Burying a protein surface that mixes nonpolar and charged groups is a chemical trade-off: a binder has to displace water and fit closely without stranding polar atoms. Here the surface belonged to a plastid lipid-associated protein/fibrillin conserved domain-containing protein from Mesangiospermae, and the binder was a 65-residue helical miniprotein. All structures and binding outcomes were computed, and none was checked by experiment.

Target sequence: MSLAALTLSSPLTVSTTTKQKPRPPHNPKPKITCSSLTTQSQSAKQHLLNLISDQERGLKTQNDTNKRDSIIKSIDAMAVLGRNTVTTGDSLSATWRLLWTTEKEQLFIIEKAYLFGTQAGDVLQVIDVDNKTLNNVITFPPDGVFFVRSSIEIASSQRVNFKFTSAVLRGKNWEFPLPPFGQGWFETVYLDDEIRVVKDIRDDYLVVERAPYNWKE

Starting binder: DLIEEFKEKLEKADDFDEAKEIVKEFRDEVRESGDPDLEDPDEFFDLMEVILKALRKFKKARAQQ

Predicted starting complex, target first:
Amino acid sequence: MSLAALTLSSPLTVSTTTKQKPRPPHNPKPKITCSSLTTQSQSAKQHLLNLISDQERGLKTQNDTNKRDSIIKSIDAMAVLGRNTVTTGDSLSATWRLLWTTEKEQLFIIEKAYLFGTQAGDVLQVIDVDNKTLNNVITFPPDGVFFVRSSIEIASSQRVNFKFTSAVLRGKNWEFPLPPFGQGWFETVYLDDEIRVVKDIRDDYLVVERAPYNWKE
Amino acid sequence: DLIEEFKEKLEKADDFDEAKEIVKEFRDEVRESGDPDLEDPDEFFDLMEVILKALRKFKKARAQQ
Repeated sequence: MSLAALTLSSPLTVSTTTKQKPRPPHNPKPKITCSSLTTQSQSAKQHLLNLISDQERGLKTQNDTNKRDSIIKSIDAMAVLGRNTVTTGDSLSATWRLLWTTEKEQLFIIEKAYLFGTQAGDVLQVIDVDNKTLNNVITFPPDGVFFVRSSIEIASSQRVNFKFTSAVLRGKNWEFPLPPFGQGWFETVYLDDEIRVVKDIRDDYLVVERAPYNWKE
Repeated sequence: DLIEEFKEKLEKADDFDEAKEIVKEFRDEVRESGDPDLEDPDEFFDLMEVILKALRKFKKARAQQ
């Protein structure tokens, strides 16, 4: 299975379940590792989040080279901040929701959501490091979902290899398997308690947030 | 049974062209049967084709190997 399923290997999020403004990670009390976030790190993170906040997960970025370049520069700054960190540990396990991507396959599917009579909802990457699984999900409320199951293998401190194992397109009262073509890798170049910044084998980029829920099949 | 045969064929497809042909064949069969459980079979099949087409388009970027 190739690359549309691959667009789903690093799922992107839509804030459809958070019907109020999609925003960067919900900021309850100060989290955890106060010493792991510097003032410089917070500023770079906020800059990235501001740049992507009005790009409709990347749909608008495709036609705006200056904006795309600015976002990629900001991603590179985040990668520098994340250098030498281990991003493939337990903190990688989560339901991740798409904020922004350059992956044309995901953007194509999101753009064509009207074929379900709706819009694409949340786009997710559900990662479980202990069980070595990755589920890529595109939701199409109220009842539609496309998801790809994958096995994963930790390849380095920041790189994960994946291979698709099955794919499903589901509607209100039907469900169909799809051929699971695809494999590759991604690197999480920055990860904290709220967001994850990703580069992959195809030189695509993703920015995702921890979803406020756990997705279940 | 018709749906089960379709699911089995699609799961076993070896490439995108075969999968697309299986979807087209099933589409014709569903139209002939008039099955009301598929709320809008044309919409369903259009989405299947969109997804399969997207899968094909981007396979090459990874397969530079």

Each candidate was made from the best design so far, the parent sequence, and compared with it. Residues numbered above 100 belong to the target, and the others named here to the binder.

The starting binder had no reliable pose, so Lys7 in helix 1 and loop residue Lys57 had no assignable partners when K7L and K57Y were tried. This candidate was predicted to bind worse. It could not be placed reliably either, leaving no contacts to explain the result.

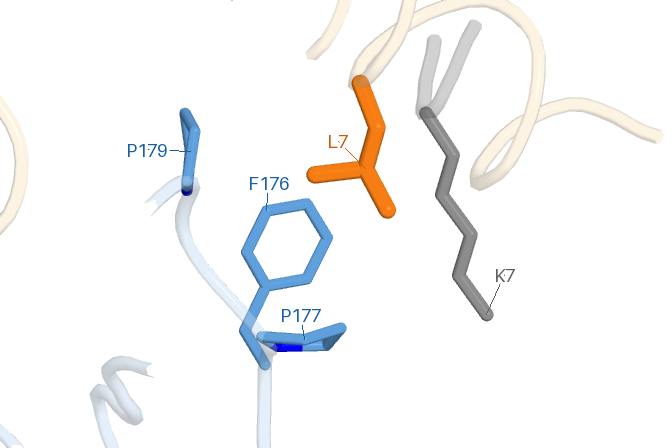
K7L near target Phe176, Pro177 and Pro179, with the old side chain gray, the new one orange and target residues blue. The close-ups each come from a single predicted structure, whose polar contacts are dashed; only those that persist from model to model count as bonds in the text.

D15N and F44I changed a loop aspartate and a helix 3 phenylalanine, again without known partners. The modelled interface improved greatly, and both substitutions were kept. Ile44 lay against Trp174 and Phe176, while Asn15 only grazed Phe181. A smaller hydrophobe may have fitted those rings better, although neither change was tested alone.

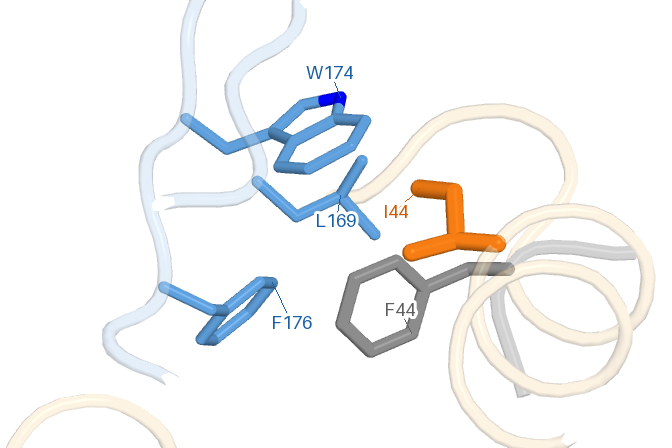
F44I beside target Leu169, Trp174 and Phe176.

L10M and A13L replaced Leu10 in helix 1, which brushed Pro177, and loop residue Ala13, which brushed Phe181. The predicted effect was strongly negative. No dependable pose remained, perhaps because one or both longer side chains crowded the target loop.

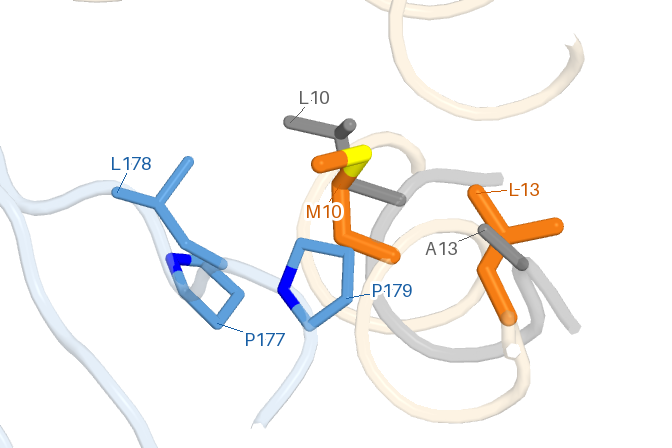
L10M and A13L near target Pro177, Leu178 and Pro179.

M48F and I51W came next, in helix 3, where Met48 rested on Phe176 and Ile51 sat among Ile109, Phe146, Leu169 and Leu178. The candidate was predicted to bind far worse. It lost its defined placement, suggesting too little room for at least one of the rings.

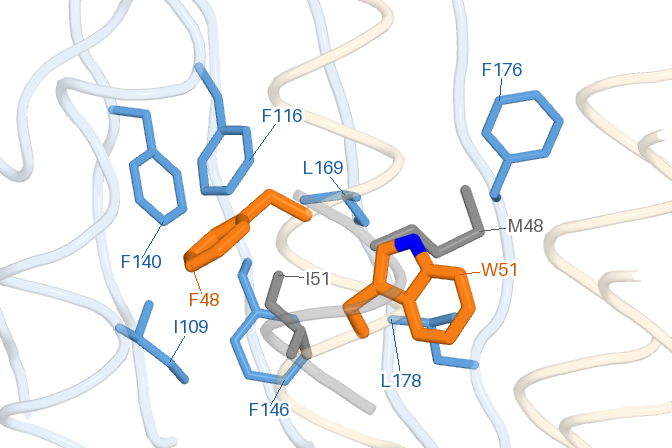
M48F and I51W with target residues including Ile109, Phe146, Leu169 and Phe176.

F16I and L38Y altered helix 2's contact with Phe181 and a loop contact with Trp174 and Phe176, respectively. The modelled interface deteriorated sharply. Ile16 still met Phe181, but Tyr38 found no lasting partner, and Ile51 lost Leu178. Losing the leucine's packing was a plausible cause, though not an isolated one.

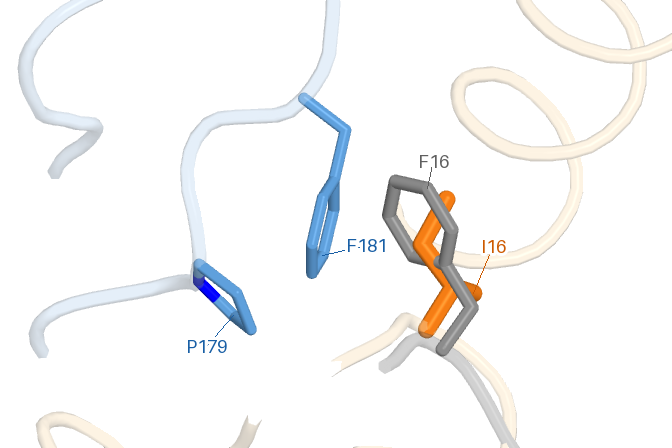
F16I beside target Pro179 and Phe181.

A54K and F58I replaced Ala54 in helix 3, which touched Glu105 and Ile109, and loop residue Phe58, which lay against Phe162, Phe164 and Arg202. Predicted binding was much worse. The binder adopted a different pose in which neither new residue held a contact, so the lysine gained no salt bridge to Glu105.

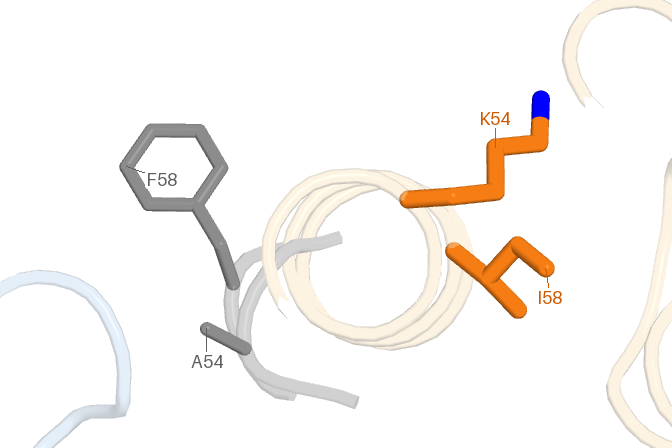
A close-up of A54K and F58I on the binder.

F6H and F58S removed two phenyl rings: Phe6 in helix 1, which touched Phe176, and Phe58, with the partners just described. The predicted effect was positive, and this became the parent sequence. In a shifted pose, His6 made no stable contact, while Ser58 hydrogen-bonded to the Gln183 backbone. Glu43 gained a hydrogen bond to Tyr114, and Leu10 reached Pro179, so the benefit may have come from reseating the whole binder.

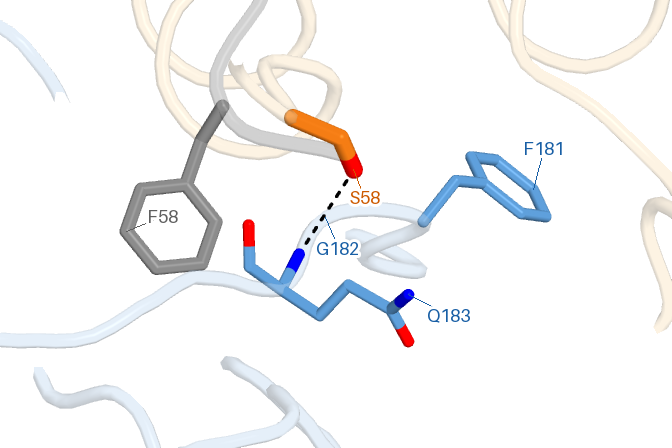
F58S near target Phe181, Gly182 and Gln183.

F26H and S58F changed Phe26, a helix 2 contact with Phe176, and reverted the serine that bonded to Gln183. The modelled interface deteriorated severely. With no trustworthy pose, the cost of a more polar residue at 26 could not be separated from that of the reversion.

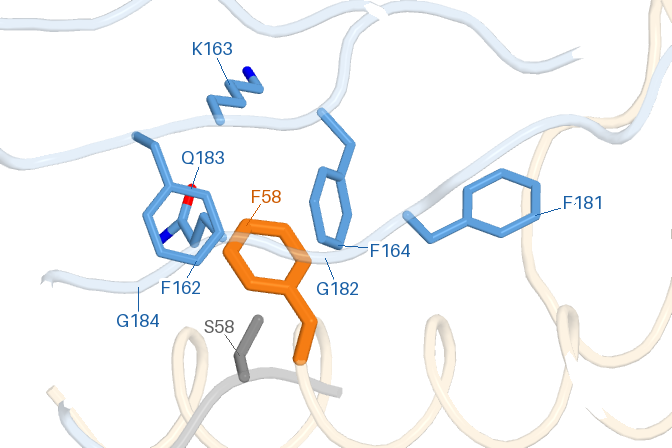
S58F with target residues including Phe162, Phe164 and Gln183.

A54W enlarged an alanine that now touched only Glu105. This candidate was predicted to bind better and was carried forward. Trp54 hydrogen-bonded to Glu103 and packed against it, Glu105, Asn136, Phe146, Val148 and Phe164. The indole probably suited this mixed pocket by offering a broad nonpolar face and an NH donor together, which neither alanine nor lysine could do.

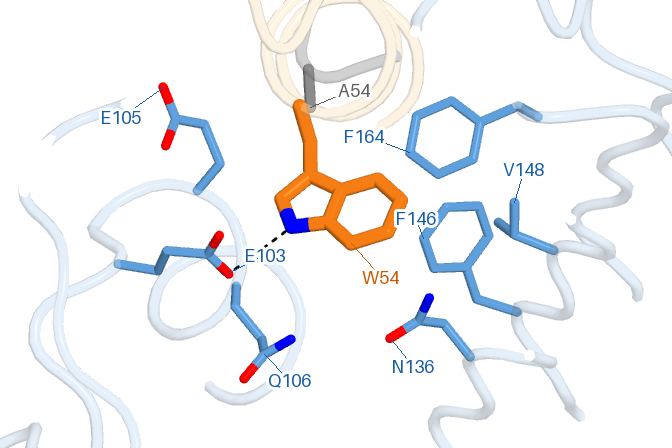
A54W among target residues including Glu103, Asn136, Phe146 and Phe164.

D14E and A19L involved two marginal contacts: loop residue Asp14 skimmed Phe181, and Ala19 in helix 2 skimmed Pro179 and Phe181. The predicted effect was heavily negative. The binder could no longer be placed with confidence, possibly because leucine needed space that was not there.

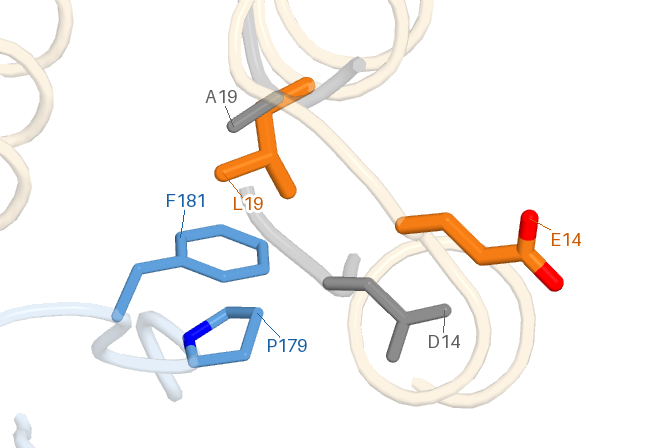
D14E and A19L near target Pro179 and Phe181.

L38N and E43N replaced Leu38, which leaned on Trp174 and Phe176, and Glu43 in helix 3, which bonded to Tyr114 and touched Leu115. The pair was predicted to bind much worse. Asn38 had no steady partner and Asn43 kept only Leu115, so lost packing and the lost hydrogen bond could both have contributed.

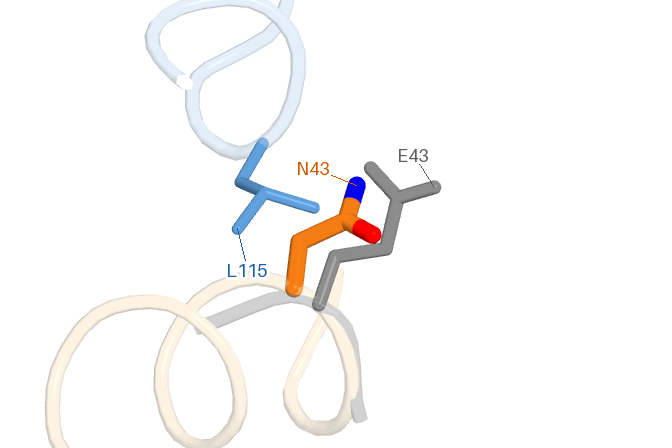
E43N beside target Leu115.

L38R and I44L changed two residues that shared Trp174 and Phe176, with Ile44 also touching Leu115. The modelled interface deteriorated markedly. Arg38 made no lasting contact, and Leu44 only grazed Leu115. Like tyrosine and asparagine, arginine failed to reproduce the packing of Leu38, while the change at 44 hinted that branching mattered as well as hydrophobicity.

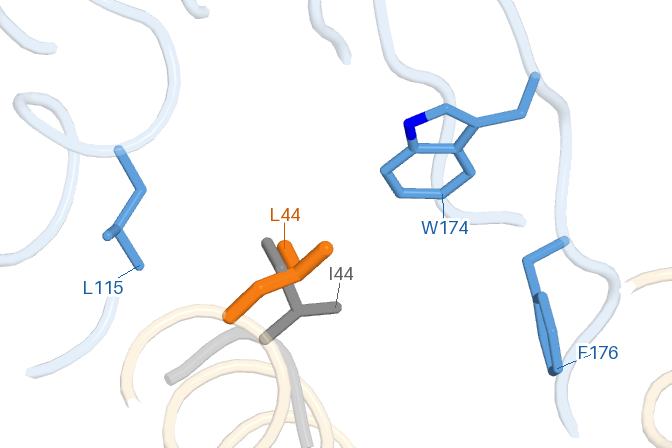
I44L beside target Leu115, Trp174 and Phe176.

K7R and L10K were both in helix 1. Lys7 had hydrogen-bonded to the Glu175 backbone and lain along Phe176 and Pro177, while Leu10 had covered Leu178 and Pro179. The predicted effect was strongly negative. Arg7 formed a salt bridge with Glu175 and kept Pro177, but Lys10 held no contact. The new charge pair apparently did not repay the lost packing and backbone bond.

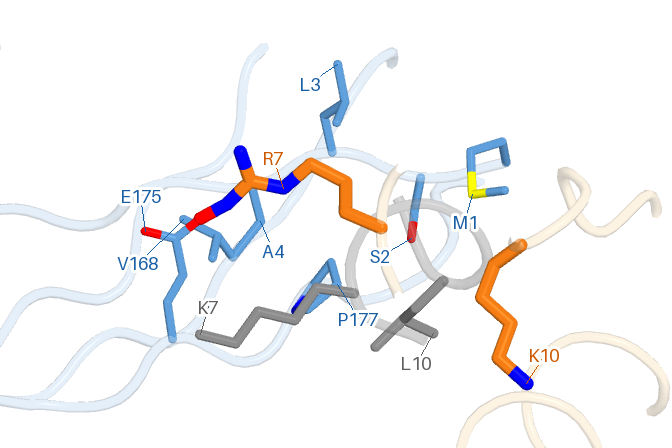
K7R and L10K with target residues including Val168, Glu175 and Pro177.

L47F and I51V redistributed bulk along helix 3. Leu47 had nestled among Phe108, Ile109, Lys112, Leu115, Phe116 and Leu169, and Ile51 among Ile109, Phe146, Leu169 and Leu178. Predicted binding was far worse. Both new residues missed Leu169, Phe47 also lost Phe108 and Leu115, and Val51 lost Leu178, suggesting a poorer fit at the centre of the site.

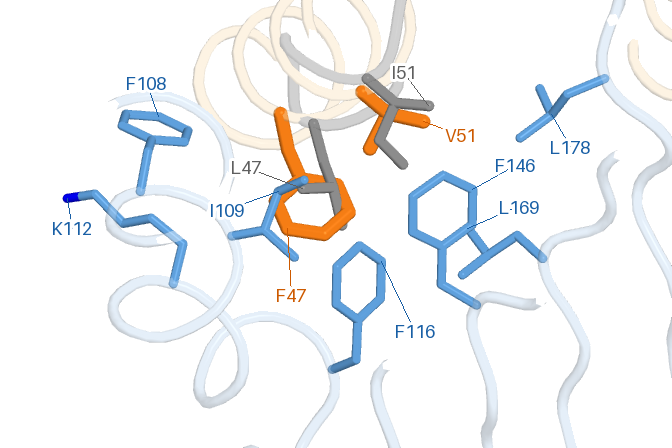
L47F and I51V with target residues including Phe108, Ile109, Phe146 and Leu169.

A13R and F16H put polar side chains where Ala13 met Pro179 and Phe16 met Phe181. The modelled interface deteriorated greatly. Neither replacement kept a contact, the pose shifted, and Lys7 lost its backbone hydrogen bond. This stretch of target loop seemed to prefer nonpolar cover.

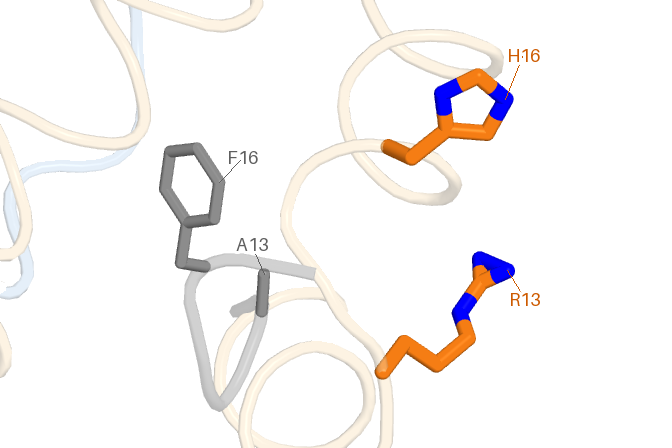
A close-up of A13R and F16H on the binder.

M48I exchanged a methionine that spanned Phe176 and Leu178. The predicted effect was negative. Ile48 retained only Phe176, probably because the shorter, branched chain lacked methionine's reach.

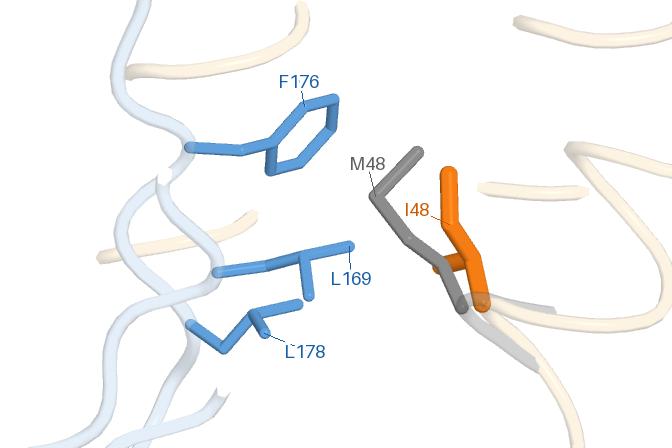
M48I near target Leu169, Phe176 and Leu178.

L47F alone revisited the leucine lodged between Leu169 and the helical target residues from Phe108 to Phe116. This candidate was predicted to bind far worse. Phe47 kept Ile109, Lys112, Leu115 and Phe116 but lost Phe108 and Leu169, and elsewhere Phe26 came off Phe176. L47F was thus damaging even without I51V, presumably because the ring pushed the binder out of its close fit.

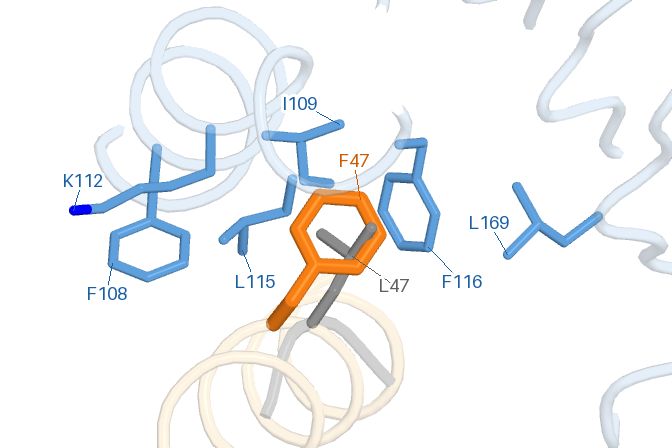
L47F among target Phe108, Ile109, Lys112, Leu115, Phe116 and Leu169.

The best design overall was the A54W candidate, which also carried F6H, D15N, F44I and F58S. It had a confidently modelled interface and was predicted to bind far better than the start.

Final binder: DLIEEHKEKLEKADNFDEAKEIVKEFRDEVRESGDPDLEDPDEIFDLMEVILKWLRKSKKARAQQ

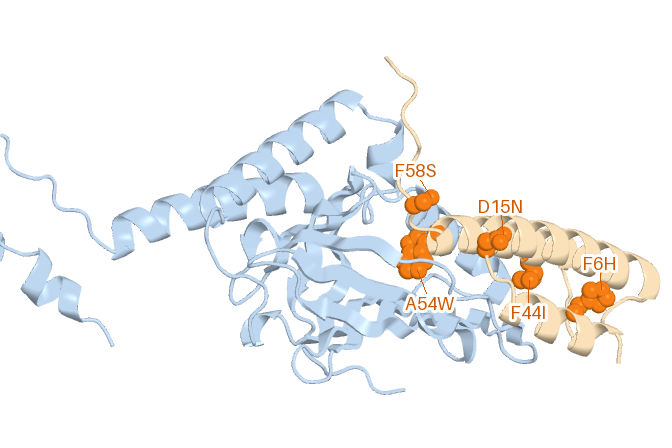
The final complex, with the target pale blue, the binder pale orange and side chains that differ from the start as orange spheres.

For this target, the predictions favored a closely fitted hydrophobic face on helix 3: Ile44 against Trp174 and Phe176, Leu47 and Ile51 around Ile109 and Leu169, and a flexible Met48 reaching Leu178. Extra bulk paid off at position 54, where tryptophan combined packing with a hydrogen bond to Glu103. Around that core, they favored nonpolar Leu10, Ala13, Phe16, Phe26 and Leu38 covering the target from Trp174 to Phe181, although this evidence came from paired substitutions. Polar links completed the model, with Lys7 and Leu55 bonding to target backbone, Glu43 to Tyr114, and Lys57 pairing with Glu103.

The predictions argued most directly against a phenyl ring at 47 and a shorter, branched chain at 48. With less certainty about the individual positions, they also disfavored aromatic residues at 48 and 51, larger residues at 13 and 19, and polar or charged replacements in the nonpolar cover.